# A nanobody against an SCP2 domain-containing protein

The target is an SCP2 domain-containing protein from Myxococcia, possibly a single domain of it, and the binder is a 112-residue nanobody.

Target sequence: MTDIFRYWTPEFAEYYVAALNDDAGFQKAARKFEDVITLVCLDTPDGKDVCQTLHIDRGRVRQDLEVEDAPGAMRARPFDKKVTMARTTTPYAIWCRLDRGQMNVAQALVSPDYKVEGPKLKIARSLGVLNALSAVASKLPKSY

Starting nanobody: EVQLVESGGGLVQAGGSLRLSCVASGITVSNAVIAWYRQPPGNERDWVAVIFLGKIDYADSVKGRFTVSRDNAKNTLYLQMNSLEPEDTATYYCWDFINEIWGQGTLVTVSS

The two are predicted to dock like this:
């Protein structure tokens, strides 16, 4: 029996990246996408802030993961376009609502409580890839 | 300078209808990502609807009663609100995702 990891733990993050690399739906959605997306989760149940940077090359994904005790120094880090195309930041509870299907990605992007940094039109045009990222995460067994 | 200006709010009886307008300047609504929000008295803002690069979506609480449309010549979005209930009483706002701009809001009061 495979252990079930909590959403936004390092263990879940590794599981998620492996799942992205094996998911045909994501591979198709991302086949023309070559960019970097950063996702930040604040105030996990473990008392952490988590920054996951996904490097996506036409369906192939690798990550850089940073974990700090909340509130982390990452909260004050300026957006850096040399590091990532987009950085999206919200508390753990809001990520969970998205993951459970209580909102969709388009709704999340337009929510003022969902801090989105980067070229906004390019981010909006990437909705198909963002939906595919969310769809893979939502399918994976996890605890909250 | 990017601006959004809402209008069309007012007092209406339950079961009635209103059409709100969101007039944009400095952007083109045909290429926009604009959401309608509402803030009931004493409560937080709630998402109502979005036009996302031509695709329209609604909150479950307003589906079938509210309709978003646009008039590109007037650079205006509309929110047609039918079958209004007292629970729809709120200040209604436009939000432009790309430029991060709120409108000033327009008050809708639905009386029983």
């Amino acid at each position: 029996m495979t252990d079930i990891f909590r959403y936004w733990t390092p263990e879940f993050a590794e599981y998620y990246v492996a799942a992205l690399n094996d998911d045909a739906g994501f591979q198709k959605a991302a086949r023309k996408f070559e960019d970097v997306i950063t996702l930040v989760c604040l105030d996990t149940p473990d008392g952490k802030d988590v920054c996951q940077t996904l490097h996506i090359d036409r369906g192939r994904v690798r990550q850089d993961l940073e974990v700090e005790d909340a509130p982390g120094a990452m909260r004050a880090r300026p957006f850096d376009k040399k590091v990532t195309m987009a950085r999206t930041t919200t508390p753990y509870a809001i990520w969970c609502r998205l993951d459970r299907g209580q909102m969709n990605v388009a709704q999340a992007l337009v929510s003022p409580d969902y801090k989105v940094e980067g070229p906004k039109l390019k981010i909006a045009r990437s909705l198909g890839v963002l939906n595919a990222l969310s769809a893979v995460a939502s399918k994976l067994p996890k605890s909250y | 300078e990017v601006q959004l200006v809402e209008s069309g709010g007012g007092l209406v009886q339950a079961g009635g209808s209103l059409r709100l307008s969101c007039v944009a300047s400095g952007i083109t609504v045909s290429n926009a990502v604009i959401a309608w929000y509402r803030q009931p008295p004493g409560n937080e803002r709630d998402w109502v609807a979005v036009i996302f690069l031509g695709k329209i979506d609604y909150a479950d609480s307003v589906k079938g009663r509210f309709t978003v449309s646009r008039d590109n010549a007037k650079n205006t979005l509309y929110l047609q609100m039918n079958s209004l209930e007292p629970e729809d009483t709120a200040t209604y706002y436009c939000w432009d995702f790309i430029n991060e701009i709120w409108g000033q809001g327009t008050l809708v009061t639905v009386s029983s």

The site is a largely helical patch where the target's nonpolar A106, L109, V110, V116, L121, A124 and L127 lie among polar N104 and Q107 and basic K120 and R125. The starting nanobody meets it with A35 in CDR1, with V50, F52, L53 and D57 in CDR2, with W95, F97, I98 and E100 in CDR3, and with framework residues Y37 and W47. Numbering runs sequentially along each chain and follows no antibody scheme.

All structures and binding effects described here come from calculation, not experiment. Each candidate is built on the working design, the best so far, and compared with it.

## F to I at position 52

Changing F to I at position 52 in CDR2 is predicted to be beneficial. The phenyl ring spreads over target A106, L109, V110, A124 and L127, whereas isoleucine reaches only A106 and L127. Its neighbours gain, however: binder V50 now meets target A106, and binder L53 meets target L121. The smaller residue may let the loop settle more closely. I52 enters the working design.

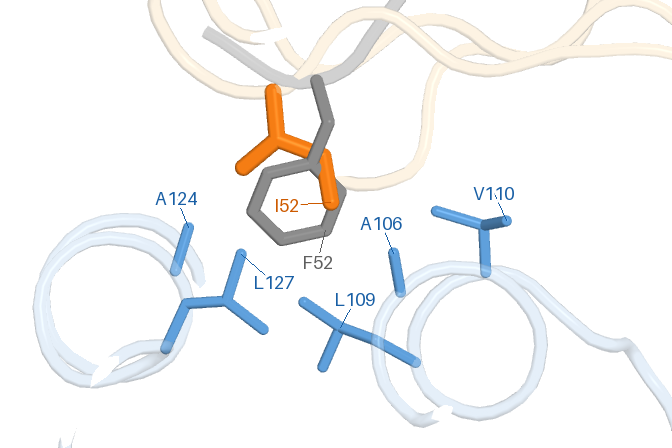
F (gray) to I (orange) at position 52, with target A106, L109, V110, A124 and L127 in blue. Only one of the repeated predictions is pictured each time, with dashes for its possible hydrogen bonds; the text goes by what most predictions agree on, which may be fewer bonds.

## V to T at position 50, I to L at 98, E to N at 100

Combining V to T at position 50, I to L at 98 and E to N at 100 gives a large predicted loss. No reliable binding arrangement emerges. In the working design, V50 lies against target A106 and V110, I98 covers target K120 and L121, and E100 forms a salt bridge with that lysine. Adding a hydroxyl, reshaping a side chain and removing a charge could each contribute.

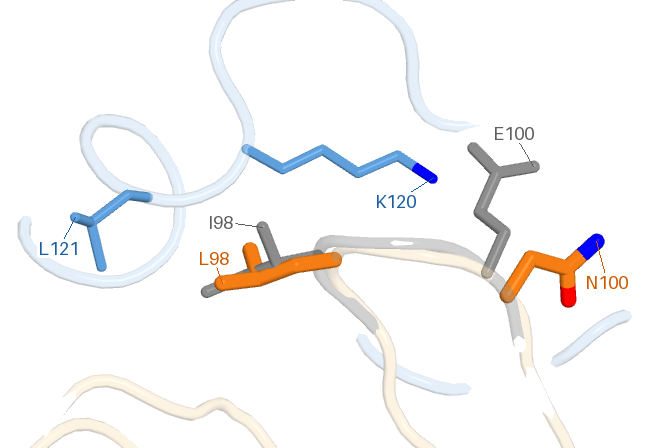
I to L at position 98 and E to N at 100, beside target K120 and L121.

## I to L at position 52

With I to L at position 52, the candidate is expected to be a weaker binder. Leucine keeps target A106 and L127 and adds A124, so the contacts do not explain the loss. Isoleucine branches at the β-carbon, next to the backbone, which may suit this loop better.

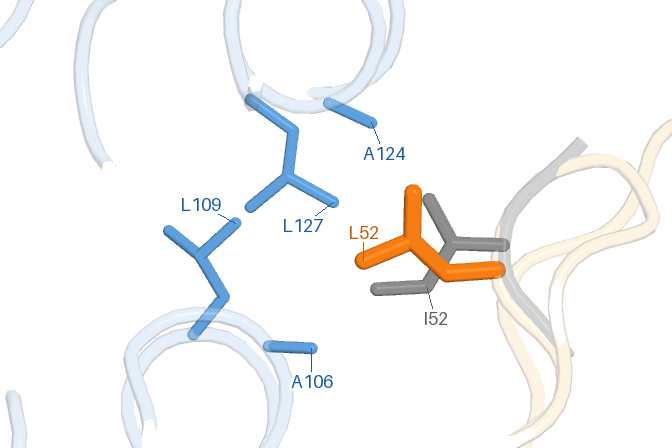
I to L at position 52, with target A106, L109, A124 and L127.

## L to F at position 53

For L to F at position 53 in CDR2, the predicted effect is negative. Both side chains touch target L121, A124 and R125. With no partner lost, the cause is uncertain, though a flat ring may follow this helix less well than leucine.

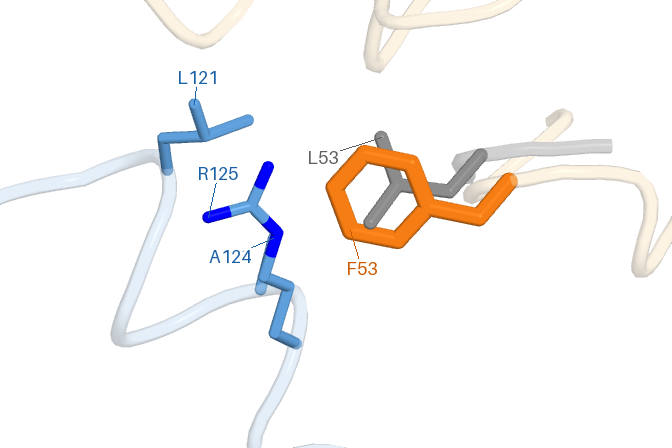
L to F at position 53, against target L121, A124 and R125.

## F to L at position 97

The CDR3 substitution F to L at position 97 is predicted to be strongly deleterious. Leucine retains target V110 and K120 but gives up L109 and V116, and binder L53 loses target L121. This hollow appears to need more reach than leucine offers.

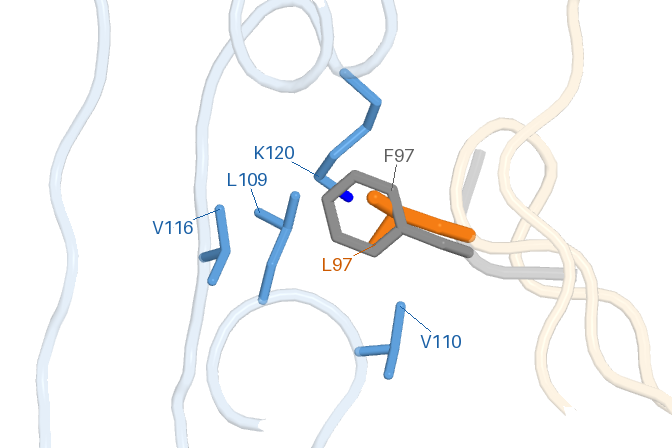
F to L at position 97, among target L109, V110, V116 and K120.

## V to Y at position 33, W to I at 95, I to Q at 98

Together, V to Y at position 33, W to I at 95 and I to Q at 98 are expected to make a much weaker binder. The complex cannot be modelled with confidence. Beforehand, V33 in CDR1 only grazes target V110 and A124, W95 only grazes target V110, and I98 rests on target K120 and L121. Crowding by tyrosine, loss of the tryptophan's bulk and glutamine's polarity are all possible causes.

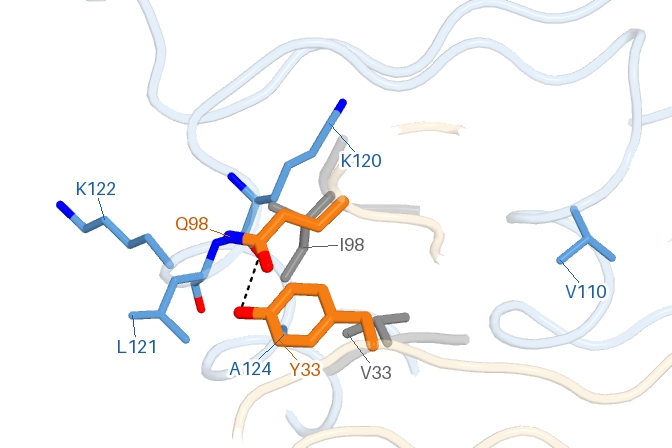
V to Y at position 33 and I to Q at 98, near target V110, K120, L121 and A124.

## I to L at position 52, L to F at 53, D to S at 57

The CDR2 substitutions I to L at position 52, L to F at 53 and D to S at 57 bring a large predicted loss. Position 52 trades target A106 and L127 for A124, while position 53 keeps its partners. Serine lacks aspartate's hydrogen bond to target N104 and merely brushes A106. Since the first two substitutions are each unfavourable alone, the loss cannot simply be assigned to that bond.

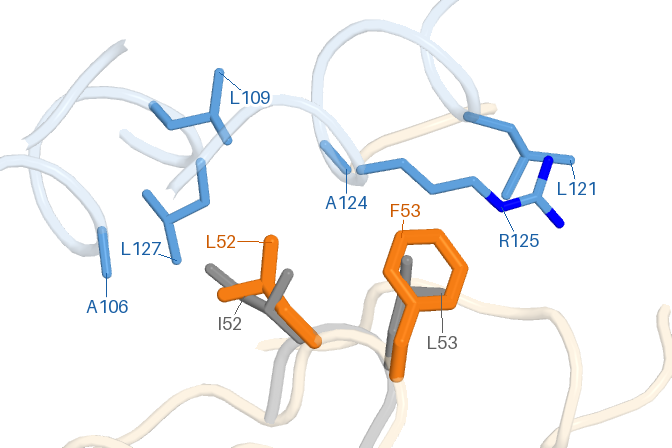
I to L at position 52 and L to F at 53, with target A106, L121, A124, R125 and L127.

## N to D at position 31, I to V at 52, F to W at 97

A candidate with N to D at position 31, I to V at 52 and F to W at 97 is expected to be a stronger binder. Tryptophan keeps the packing against target L109, V110, V116 and K120, and its ring NH donates a hydrogen bond to the L109 backbone. Its own backbone also hydrogen-bonds to K120. V52 touches target A124 and L127 in place of A106 and L127, while position 31 in CDR1 stays at the fringe of target L121. This candidate alone cannot apportion the gain, and all three substitutions join the working design.

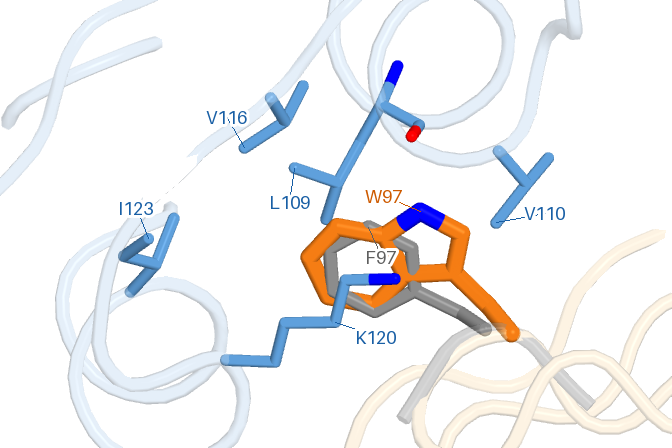
F to W at position 97, among target L109, V110, V116, K120 and I123.

## V to F at position 52

Changing V to F at position 52 restores the starting residue, at a large predicted cost. The ring again spans target A106, L109, V110, A124 and L127, but binder A35, V50 and L53 lose target V110, A106 and L121, respectively. A bulky residue here seems to gain its own contacts by holding its neighbours away.

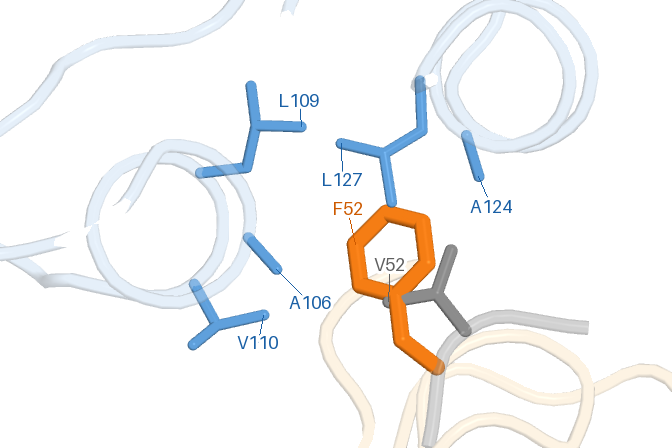
V to F at position 52, with target A106, L109, V110, A124 and L127.

## L to E at position 53

The predicted effect of L to E at position 53 is strongly negative. Leucine's packing against target L121, A124 and R125 gives way to glancing contact with A124, R125, L127 and G128, and binder A35 loses target V110. No salt bridge forms with the nearby arginine, suggesting that this spot rewards nonpolar surface over opposite charge.

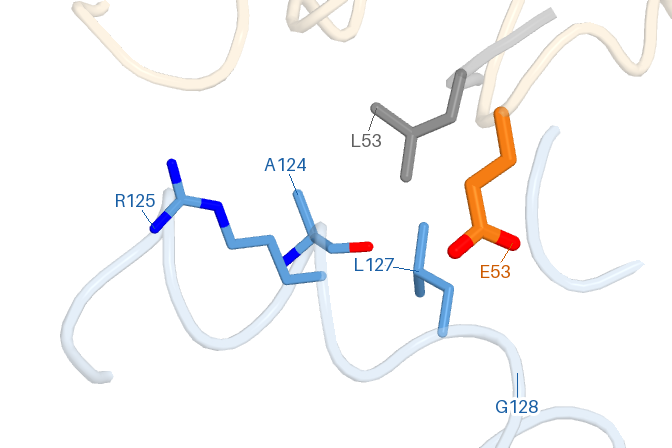
L to E at position 53, with the previous binder overlaid on the new pose, near target A124, R125, L127 and G128.

## V to P at position 52

V to P at position 52 is predicted to be highly deleterious. Valine sits against target A124 and L127, whereas proline only skims L127. Proline also restricts the backbone and removes its NH, which may distort CDR2. Small size alone is apparently not enough.

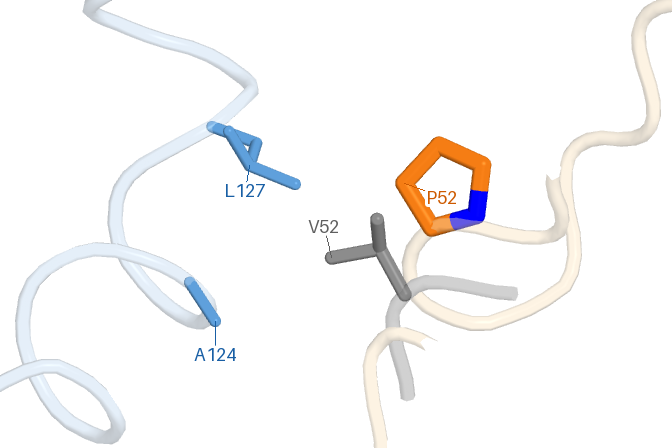
V to P at position 52, beside target A124 and L127.

## W to F at position 97

Reverting W to F at position 97 gives a predicted loss. Phenylalanine still contacts target L109, V110, V116 and K120, but the hydrogen bonds to L109 and K120 disappear. Because binder D31 and V52 remain, this comparison isolates an advantage for tryptophan, plausibly from those bonds.

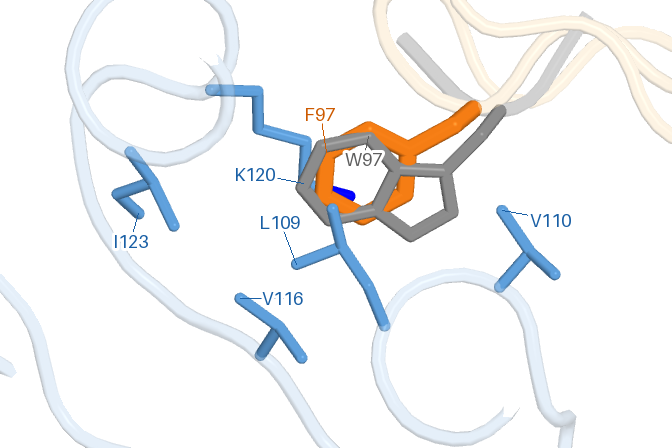
W to F at position 97, with target L109, V110, V116, K120 and I123.

## W to Q at position 97

With W to Q at position 97, the nanobody is expected to be a far weaker binder. It has no dependable placement on the target. Glutamine can donate a hydrogen bond, but presumably cannot replace the broad ring lying against target L109, V110, V116 and K120.

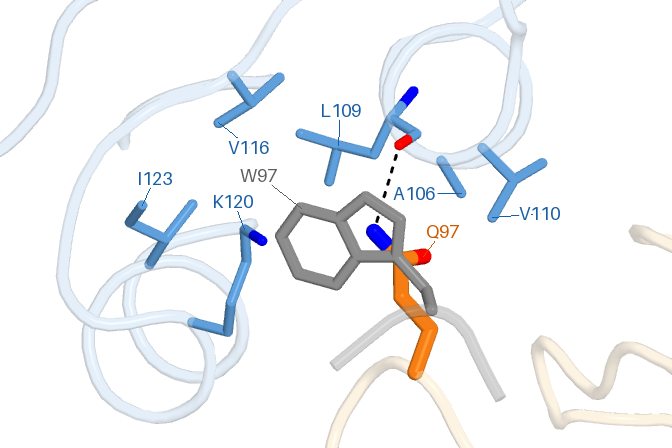
W to Q at position 97, near target L109, V110, V116 and K120.

## V to L at position 52, W to P at 95, W to Y at 97

For V to L at position 52, W to P at 95 and W to Y at 97, the combined predicted effect is sharply negative. The modelled complex is too uncertain to show new contacts. Leucine removes β-branching beside target A124 and L127, proline may disturb the base of CDR3 near target V110, and tyrosine lacks the ring NH that bonds to target L109. Their effects cannot be separated.

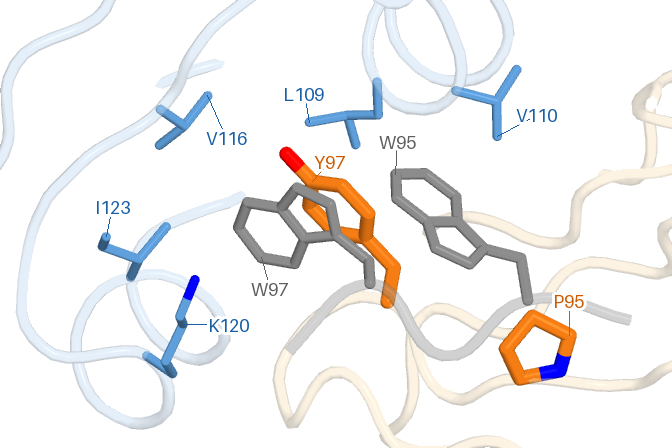
W to P at position 95 and W to Y at 97, with target L109, V110, V116 and K120.

## V to A at position 50, L to V at 53, D to E at 57

The set V to A at position 50, L to V at 53 and D to E at 57 is predicted to be deleterious. Alanine no longer reaches target A106 or V110. Valine keeps target A124 and R125 but loses L121, and the longer glutamate stays against target A106 without the hydrogen bond to N104. Any of these CDR2 losses could matter.

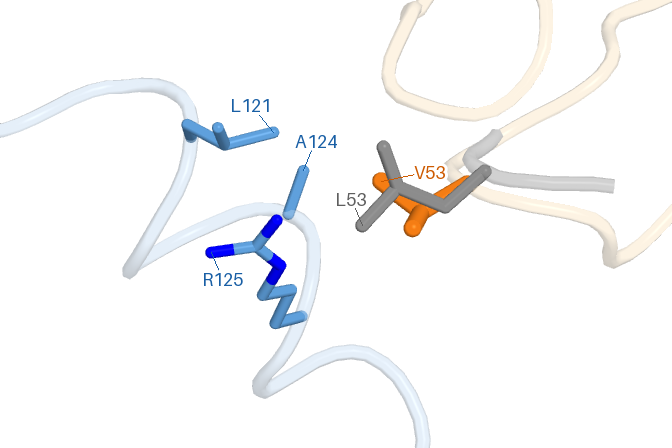
L to V at position 53, beside target L121, A124 and R125.

## I to Y at position 98

I to Y at position 98 in CDR3 produces a large predicted loss. Both residues lie against target K120 and L121, so the contacts offer no explanation. The longer, rigid tyrosine may be hard to accommodate.

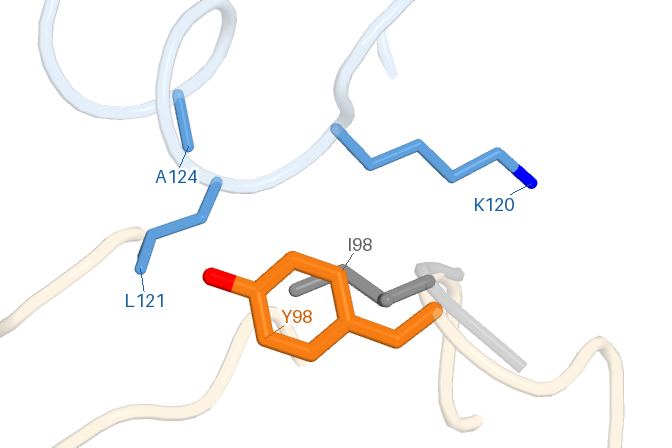
I to Y at position 98, with target K120, L121 and A124.

## The resulting design

The best design carries N to D at position 31, F to V at 52 and F to W at 97. It is expected to be a much stronger binder than the starting nanobody, and its interface is modelled with confidence.

Final sequence: EVQLVESGGGLVQAGGSLRLSCVASGITVSDAVIAWYRQPPGNERDWVAVIVLGKIDYADSVKGRFTVSRDNAKNTLYLQMNSLEPEDTATYYCWDWINEIWGQGTLVTVSS

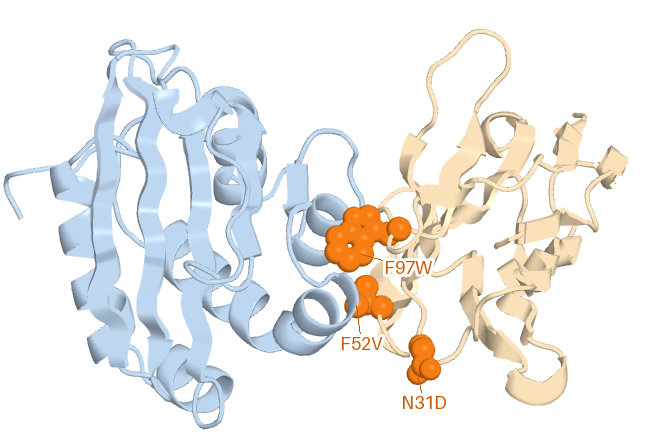
The final complex, with the target pale blue, the binder pale orange and side chains that differ from the start as orange spheres.

## What this target asks of a binder

The predictions favour a large aromatic residue at binder position 97, best of those tried being tryptophan, which covers target L109, V110, V116 and K120 while hydrogen-bonding to the L109 backbone. At position 52 they favour a compact, β-branched valine or isoleucine, and at 53 a leucine against target L121, A124 and R125.

The favoured design also keeps I98 on target K120 and L121, E100 paired with target K120, V50 on target A106 and V110, and D57 bonded to target N104, although the last three are never varied alone. Neither is D31, whose value remains unknown. Binder A35 and Y37 engage target V110, and binder W47 meets target Q107, but these positions go untested.

The predictions argue against phenylalanine, leucine or proline at 52, phenylalanine or glutamate at 53, smaller nonaromatic residues at 97, and tyrosine at 98. Across this site, they favour a side chain that fits alongside its neighbours over one that simply touches more of the target.